The binder covered a largely helical surface of the ribonuclease VapC from Verrucomicrobiota, where hydrophobic side chains lay among arginines and other polar residues. It was a 64-residue minibinder that faced the target mainly with its first and third helices.

Target sequence: MAVNVALDTNAYSEFMRGESTRVQIVRSARRIFLPLIVLGELQAGFVAGNRESDNSANLQRFLNSARVSVLLPDEQTTHHYAQIHLQLRRQGLAIPTNDLWIAALTIQHGLILCTSDAHFKHIPQVPRC

Starting binder: MKKKYREIYDILSPKQREIFLIYYKAIELFEKLKKKGNNAKKAEYIIQLLQNEIVFLAFDRDDD

Predicted structure:
């Protein structure tokens, strides 16, 4: 059964480097969602690096696929954000703010998050691949 | 063949595998050119372009 996935920043980069596990996940996914926050992180990295034009062209090519959508936060996202924030605070934990937004979007839209970031182990309601 | 390329090759359709092998052979030739040192920077750039084409080949499912 094909699934709908969200990519974090590292998962996109692993895919673009041809990492076989990421390529296989992205190839088999029904829909691929790139959170807006991830797009911002990718673009910031491109601007700071020395291959901005090539990296931007590859990202645009990826975004042009019919299977790929950018995922924007909305008011409903903020409620998921607040619940996860409180959950983590009660555990004495903090994760990067962008990871918290990614988790909130993933939960809101019922997605499987493609990530290797250990921070998401603290949020068990986010399914991961 | 490096493990990552073999693993990508194994998930491709037969038509995509034909295209993959053309890209992979070109990568091998430019790797040899890079090792000779002549035009090494240009060879490395072309290898990156070919690697990107392999990634998008796998991304673009052969549904036709």
């Amino acid at each position: 059964m094909a699934v709908n996935v969200a990519l974090d920043t590292n998962a996109y980069s692993e895919f673009m480097r041809g990492e076989s596990t990421r390529v296989q996940i992205v190839r088999s996914a029904r829909r691929i969602f790139l959170p807006l926050i991830v797009l911002g992180e990718l673009q910031a990295g491109f601007v700071a690096g020395n291959r901005e034009s090539d990296n931007s062209a590859n990202l645009q090519r990826f975004l042009n696929s019919a299977r790929v959508s950018v995922l924007l936060p909305d008011e409903q996202t903020t409620h998921h954000y607040a619940q996860i924030h409180l959950q983590l605070r009660r555990q004495g934990l903090a994760i990067p703010t962008n990871d918290l937004w990614i988790a909130a979007l993933t939960i809101q839209h019922g997605l499987i998050l493609c990530t290797s970031d250990a921070h998401f182990k603290h949020i068990p309601q986010v399914p991961r691949c | 063949m490096k493990k990552k390329y073999r693993e990508i090759y194994d998930i491709l359709s037969p038509k995509q595998r034909e295209i993959f092998l053309i890209y992979y052979k070109a990568i091998e030739l430019f790797e040899k050119l890079k090792k000779k040192g002549n035009n090494a920077k240009k060879a490395e750039y072309i290898i990156q372009l070919l690697q990107n084409e392999i990634v998008f080949l796998a991304f673009d499912r052969d549904d036709d």

All structures and binding effects described here were computed rather than measured, and could be mistaken. Each step edited the parent sequence, the best design up to that point.

## Step 1: V55->M and R61->L

With V55->M and R61->L, the binder was predicted to bind far more weakly than the parent sequence. In helix 3, methionine shifted from the target's F15 toward G18, while binder I8 lost its packing. In the tail, leucine could not replace arginine's hydrogen bond to the backbone of target R27. Either edit could have contributed.

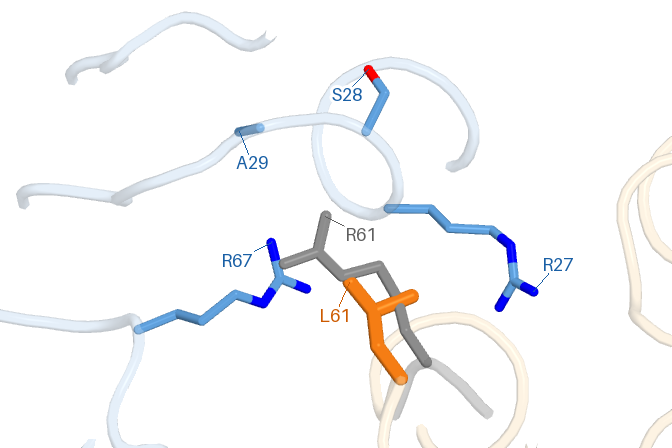
R61->L near target R27 and R67, with the old side chain gray, the new one orange and target residues blue. The close-ups each come from a single predicted structure, whose polar contacts are dashed; the text counts only contacts that most of the models share.

## Step 2: K4->R

K4->R appeared inconsequential for predicted binding, and the parent sequence stayed. Both basic side chains donated a hydrogen bond from helix 1 to the backbone of target R17.

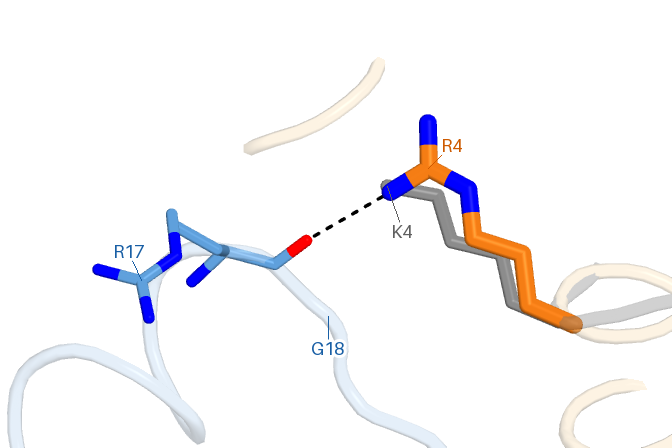
K4->R near target R17 and G18.

## Step 3: Y45->F and R61->L

The Y45->F, R61->L variant was judged worse in predicted binding. Phenylalanine in helix 3 still rested on target D54 but lacked the hydroxyl that had bonded to it. Leucine again gave up the bond to the target's R27 backbone, so both edits kept packing while removing a polar link.

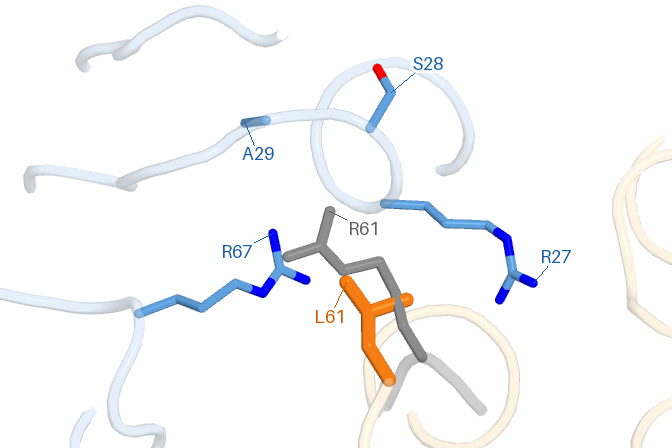
R61->L near target R27, S28, A29 and R67.

## Step 4: L12->A

L12->A gave a binder modelled to bind much more weakly. This loop position only grazed target R27 with either side chain. However, binder I11 lost its backbone bond to R27 and I8 left target V23, suggesting that leucine had helped hold helix 1 in place.

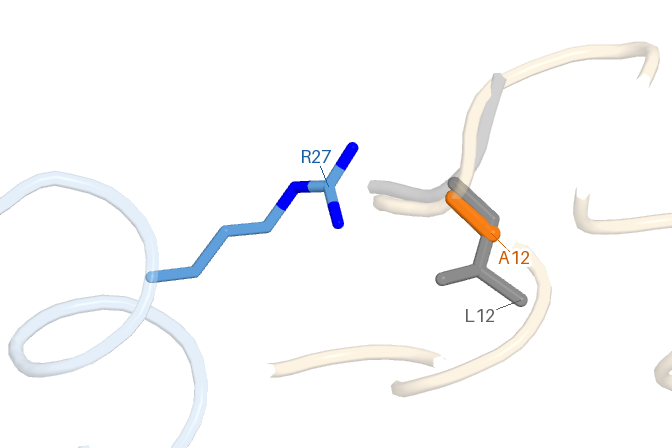
L12->A near target R27.

## Step 5: F59->D

F59->D appeared highly detrimental to predicted binding, and the variant could not be placed reliably on the target. Near the end of helix 3, phenylalanine had filled a hollow lined by the target's F15, V26, I32, F62 and V68. Burying a carboxylate there would probably cost hydration with little in return.

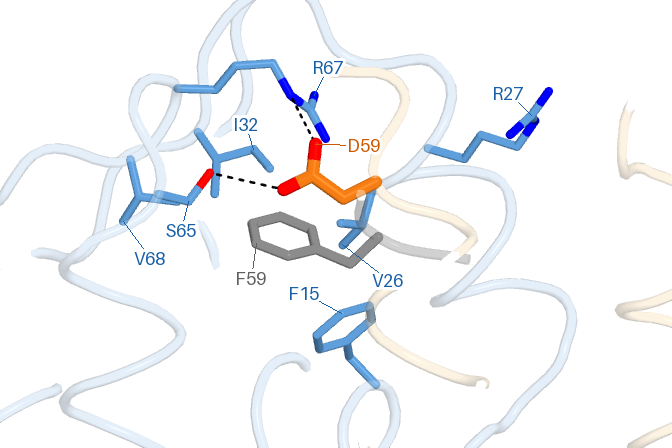
F59->D near target F15, V26, I32 and V68.

## Step 6: F56->Y and D60->N

The computed binding of the F56->Y, D60->N variant was worse. Tyrosine in helix 3 kept most of phenylalanine's packing and bonded to the backbone of target N58 and F62. Position 60 stayed peripheral, while binder I11 lost its backbone bond to target R27. The added hydrogen bonds may not have repaid the burial of a hydroxyl, though the lost charge could also have mattered.

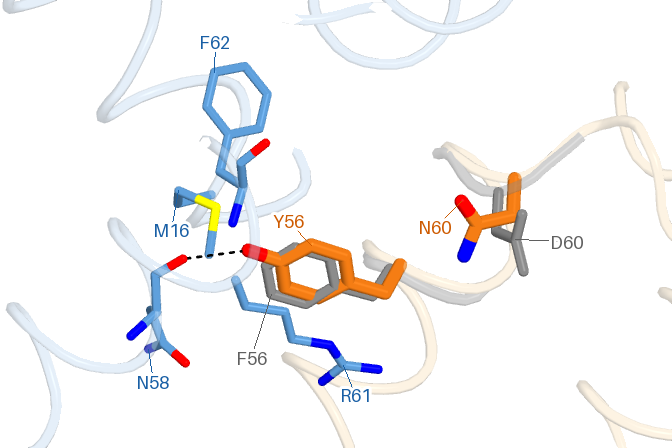
The F56->Y, D60->N variant near target M16, N58, R61 and F62.

## Step 7: E7->R and Q48->M

With E7->R and Q48->M, the binder was expected to bind about as strongly as the parent sequence, which was retained. Arginine in helix 1 touched target S20 without glutamate's hydrogen bond. Methionine in helix 3 exchanged a bond to target R51 for packing that extended to D54. These polar links seemed replaceable.

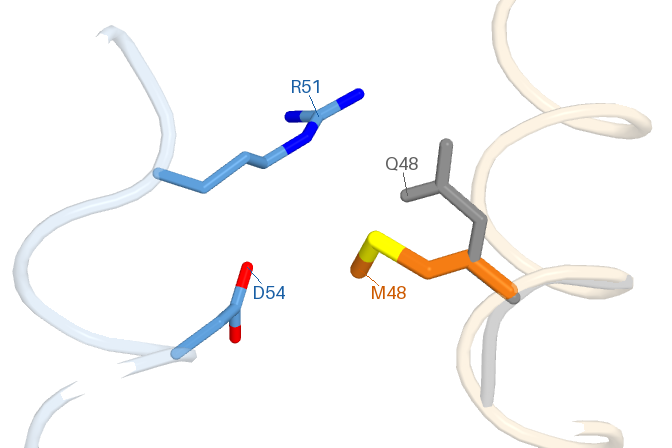
Q48->M near target R51 and D54.

## Step 8: E7->Y and Q16->N

Together, E7->Y and Q16->N appeared very harmful to predicted binding. Tyrosine bonded to target Q24 instead of S20, and binder I8 and I11 lost packing. In helix 2, the shorter asparagine no longer reached target R27. Both a displaced helix and the missing bond were plausible causes.

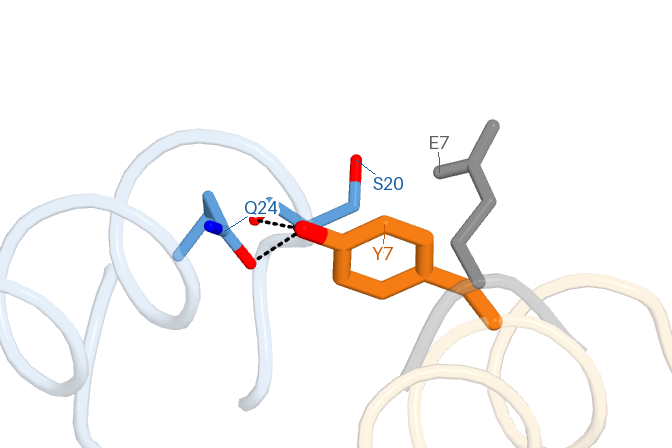
E7->Y near target S20 and Q24.

## Step 9: V55->H

The V55->H variant was judged far worse in modelled binding. Histidine bonded to the backbone of target M16 but abandoned valine's packing on F15 and M16 for R17 and G18. As with methionine here, binder I8 lost hold of target G18 and V23, suggesting that a larger side chain crowded the interface.

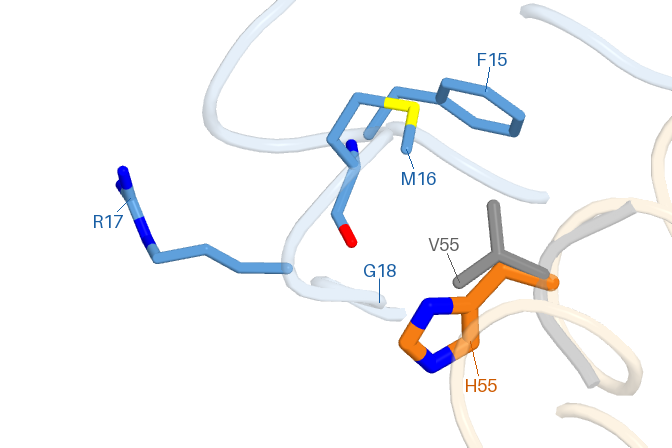
V55->H near target F15, M16, R17 and G18.

## Step 10: I11->E and F56->E

I11->E with F56->E was predicted to weaken binding greatly, and no dependable complex emerged. Isoleucine had lain against target Q24 and R27, and phenylalanine against M16, N58, R61 and F62. Nearby arginines apparently could not compensate for replacing this hydrophobic packing with charge.

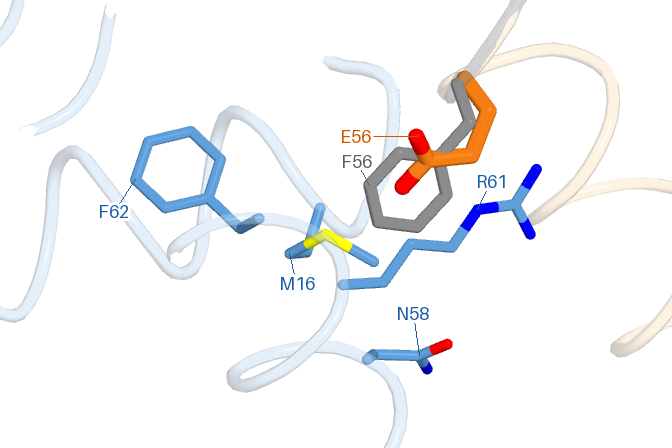
F56->E near target M16, N58, R61 and F62, with the variant laid onto the earlier design's pose.

## Step 11: Q16->E and F59->L

Q16->E with F59->L appeared beneficial to predicted binding, and the variant became the parent sequence. Glutamate turned the hydrogen bond with target R27 into a salt bridge. Leucine reached less of the hollow but kept the target's F15, F62 and S65, and the backbone bond to R67. In the tail, D60 bonded to target S65 and D64 paired with R67. Better charge pairing may have helped, but neither edit was tested alone.

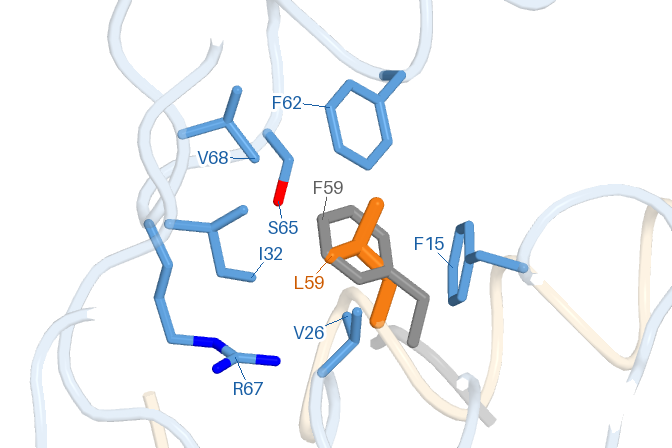
F59->L near target F15, V26, F62, S65 and R67.

## Step 12: A58->E

The A58->E variant was judged much worse in computed binding. Alanine in helix 3 had bonded to target R27 through its backbone. Glutamate formed a salt bridge with R27 and pressed on V23, but binder L59 lost target F15. The longer side chain probably disturbed the seating of its neighbor.

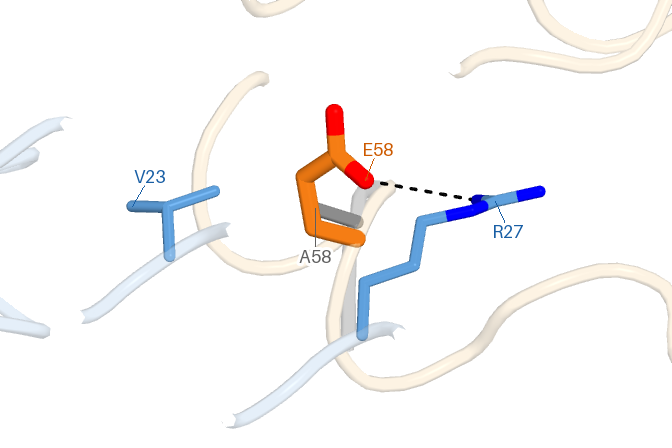
A58->E near target V23 and R27.

## Step 13: I8->V and R61->Y

With I8->V and R61->Y, the binder was expected to bind far more weakly. Valine still touched target V23, and tyrosine lay on R27 and R67 without arginine's bond to the R27 backbone. Binder K4 and A58 also lost hydrogen bonds, suggesting a wider loosening.

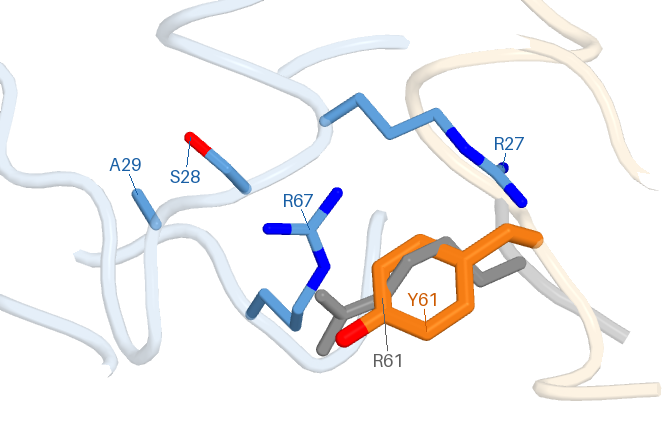
R61->Y near target R27, S28, A29 and R67.

## Step 14: L12->W and V55->I

L12->W with V55->I appeared strongly detrimental to predicted binding. Tryptophan added packing on target R27, and isoleucine extended valine's reach to G18. Binder K4 and Y45, however, lost their links to target R17 and D54, as though the added bulk had shifted the binder.

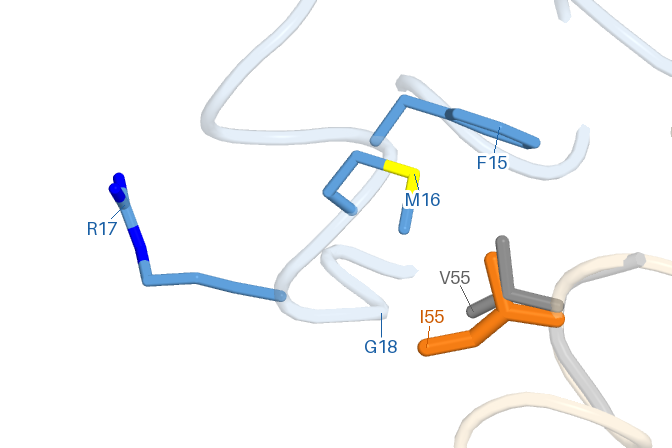
V55->I near target F15, M16, R17 and G18.

## Step 15: V55->A

The V55->A variant was judged better in modelled binding and became the parent sequence. Alanine kept valine's packing on target F15 and M16. Binder Q51 now met target R17 and N52 bonded to the M16 backbone, although K4 lost its hydrogen bond. The smaller side chain probably let helix 3 settle closer, consistent with the poorer results of every larger replacement.

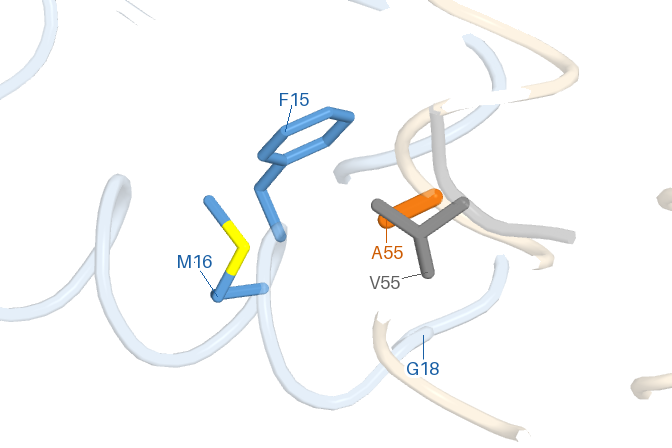
V55->A near target F15, M16 and G18.

## Step 16: K4->F and N52->Y

K4->F with N52->Y gave a binder predicted to bind much more weakly. Position 4 scarcely met the target before or after. Tyrosine in helix 3 lay against target M16 and N58 but lost the hydrogen bonds that asparagine's amide had made to both, and binder Q51 left target R17.

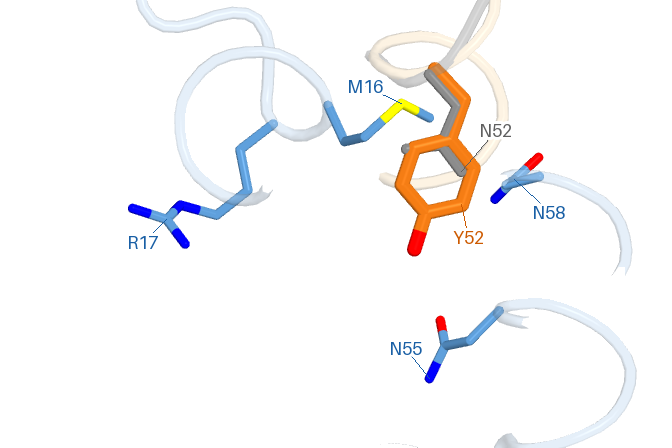
N52->Y near target M16, R17, N55 and N58.

## Step 17: N52->Y and D60->K

N52->Y with D60->K appeared detrimental to computed binding. Tyrosine again sacrificed asparagine's bonds, lysine lost aspartate's link to target S65, and binder L59 slipped from target F15 and V26. The repeated decline suggested that position 52 suited a compact polar residue, although tyrosine was never tried alone.

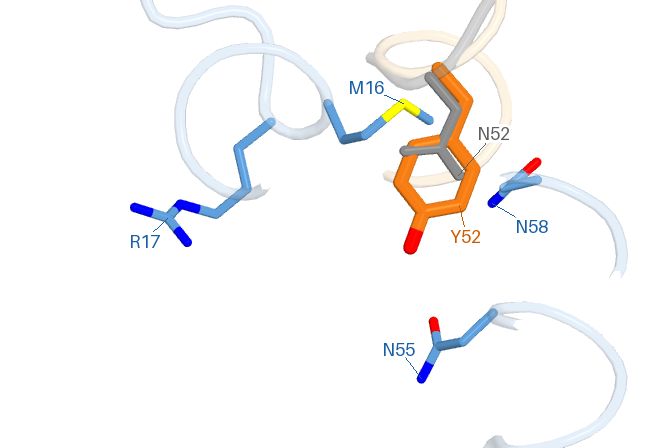
N52->Y beside target M16, R17, N55 and N58.

## Step 18: E53->W and R61->V

The E53->W, R61->V variant was judged far worse in predicted binding. Tryptophan in helix 3 found no lasting contact to replace glutamate's salt bridge with the target's R61, which paired with binder D60 instead. Valine touched target R27 without bonding to it, and binder L59 again lost packing.

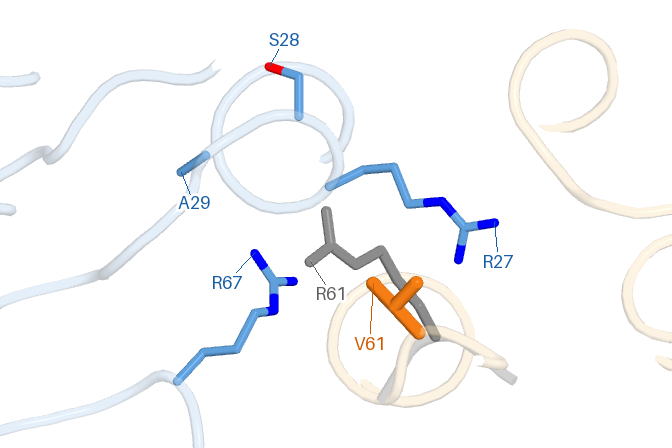
Binder edit R61->V near target R27, S28, A29 and R67.

## Step 19: R61->L

With R61->L alone, the binder was modelled to bind more weakly, and the parent sequence stayed. Leucine kept the packing on target R27 and R67 but lost the bond to the R27 backbone, while binder D60 and D64 lost their polar links. Arginine's anchoring of the tail apparently outweighed any repulsion from target R67.

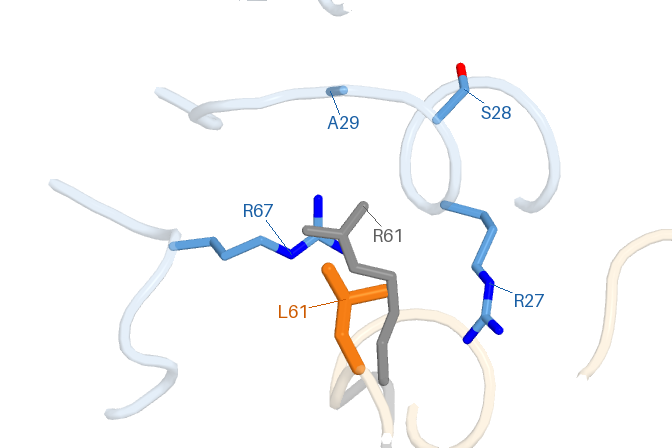
R61->L beside target R27, S28, A29 and R67.

## What the predictions favored

The best design carried Q16->E, F59->L and V55->A. It was predicted to bind far better than the starting binder, with a confidently modelled interface.

Final binder: MKKKYREIYDILSPKEREIFLIYYKAIELFEKLKKKGNNAKKAEYIIQLLQNEIAFLALDRDDD

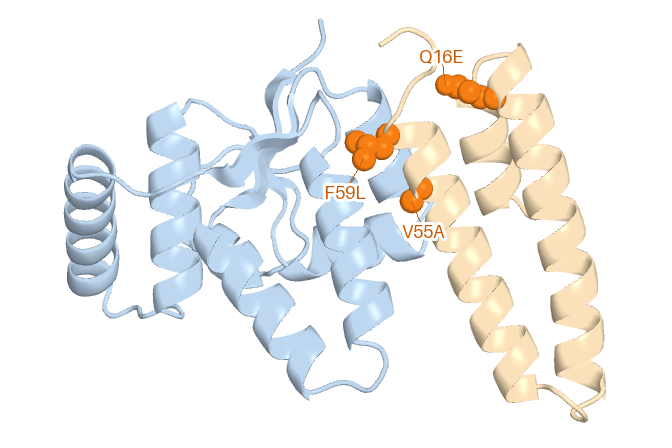
The final complex, with the target pale blue, the binder pale orange and side chains that differ from the start as orange spheres.

The predictions favored a hydrophobic center on helix 3: phenylalanine at binder position 56 against target M16 and F62, leucine at 59 against F15 and V26, and small alanines at 55 and 58. On helix 1, I8 and I11 covered target V23, Q24 and R27, probably supported by L12.

Around this center, the favored design had acidic residues facing target arginines: E16 to R27, E53 to R61 and D64 to R67. Binder Y45, N52 and D60 supplied hydrogen bonds, and its R61 held the backbone of target R27. Several of these preferences rested on paired edits, while positions 4, 7 and 48 tolerated some change.

The predictions disfavored charge in the hydrophobic center, extra bulk at 55 or 58, and hydrophobic replacements for binder N52 or R61. A new hydrogen bond or salt bridge did not appear to pay when it came at the expense of neighboring packing.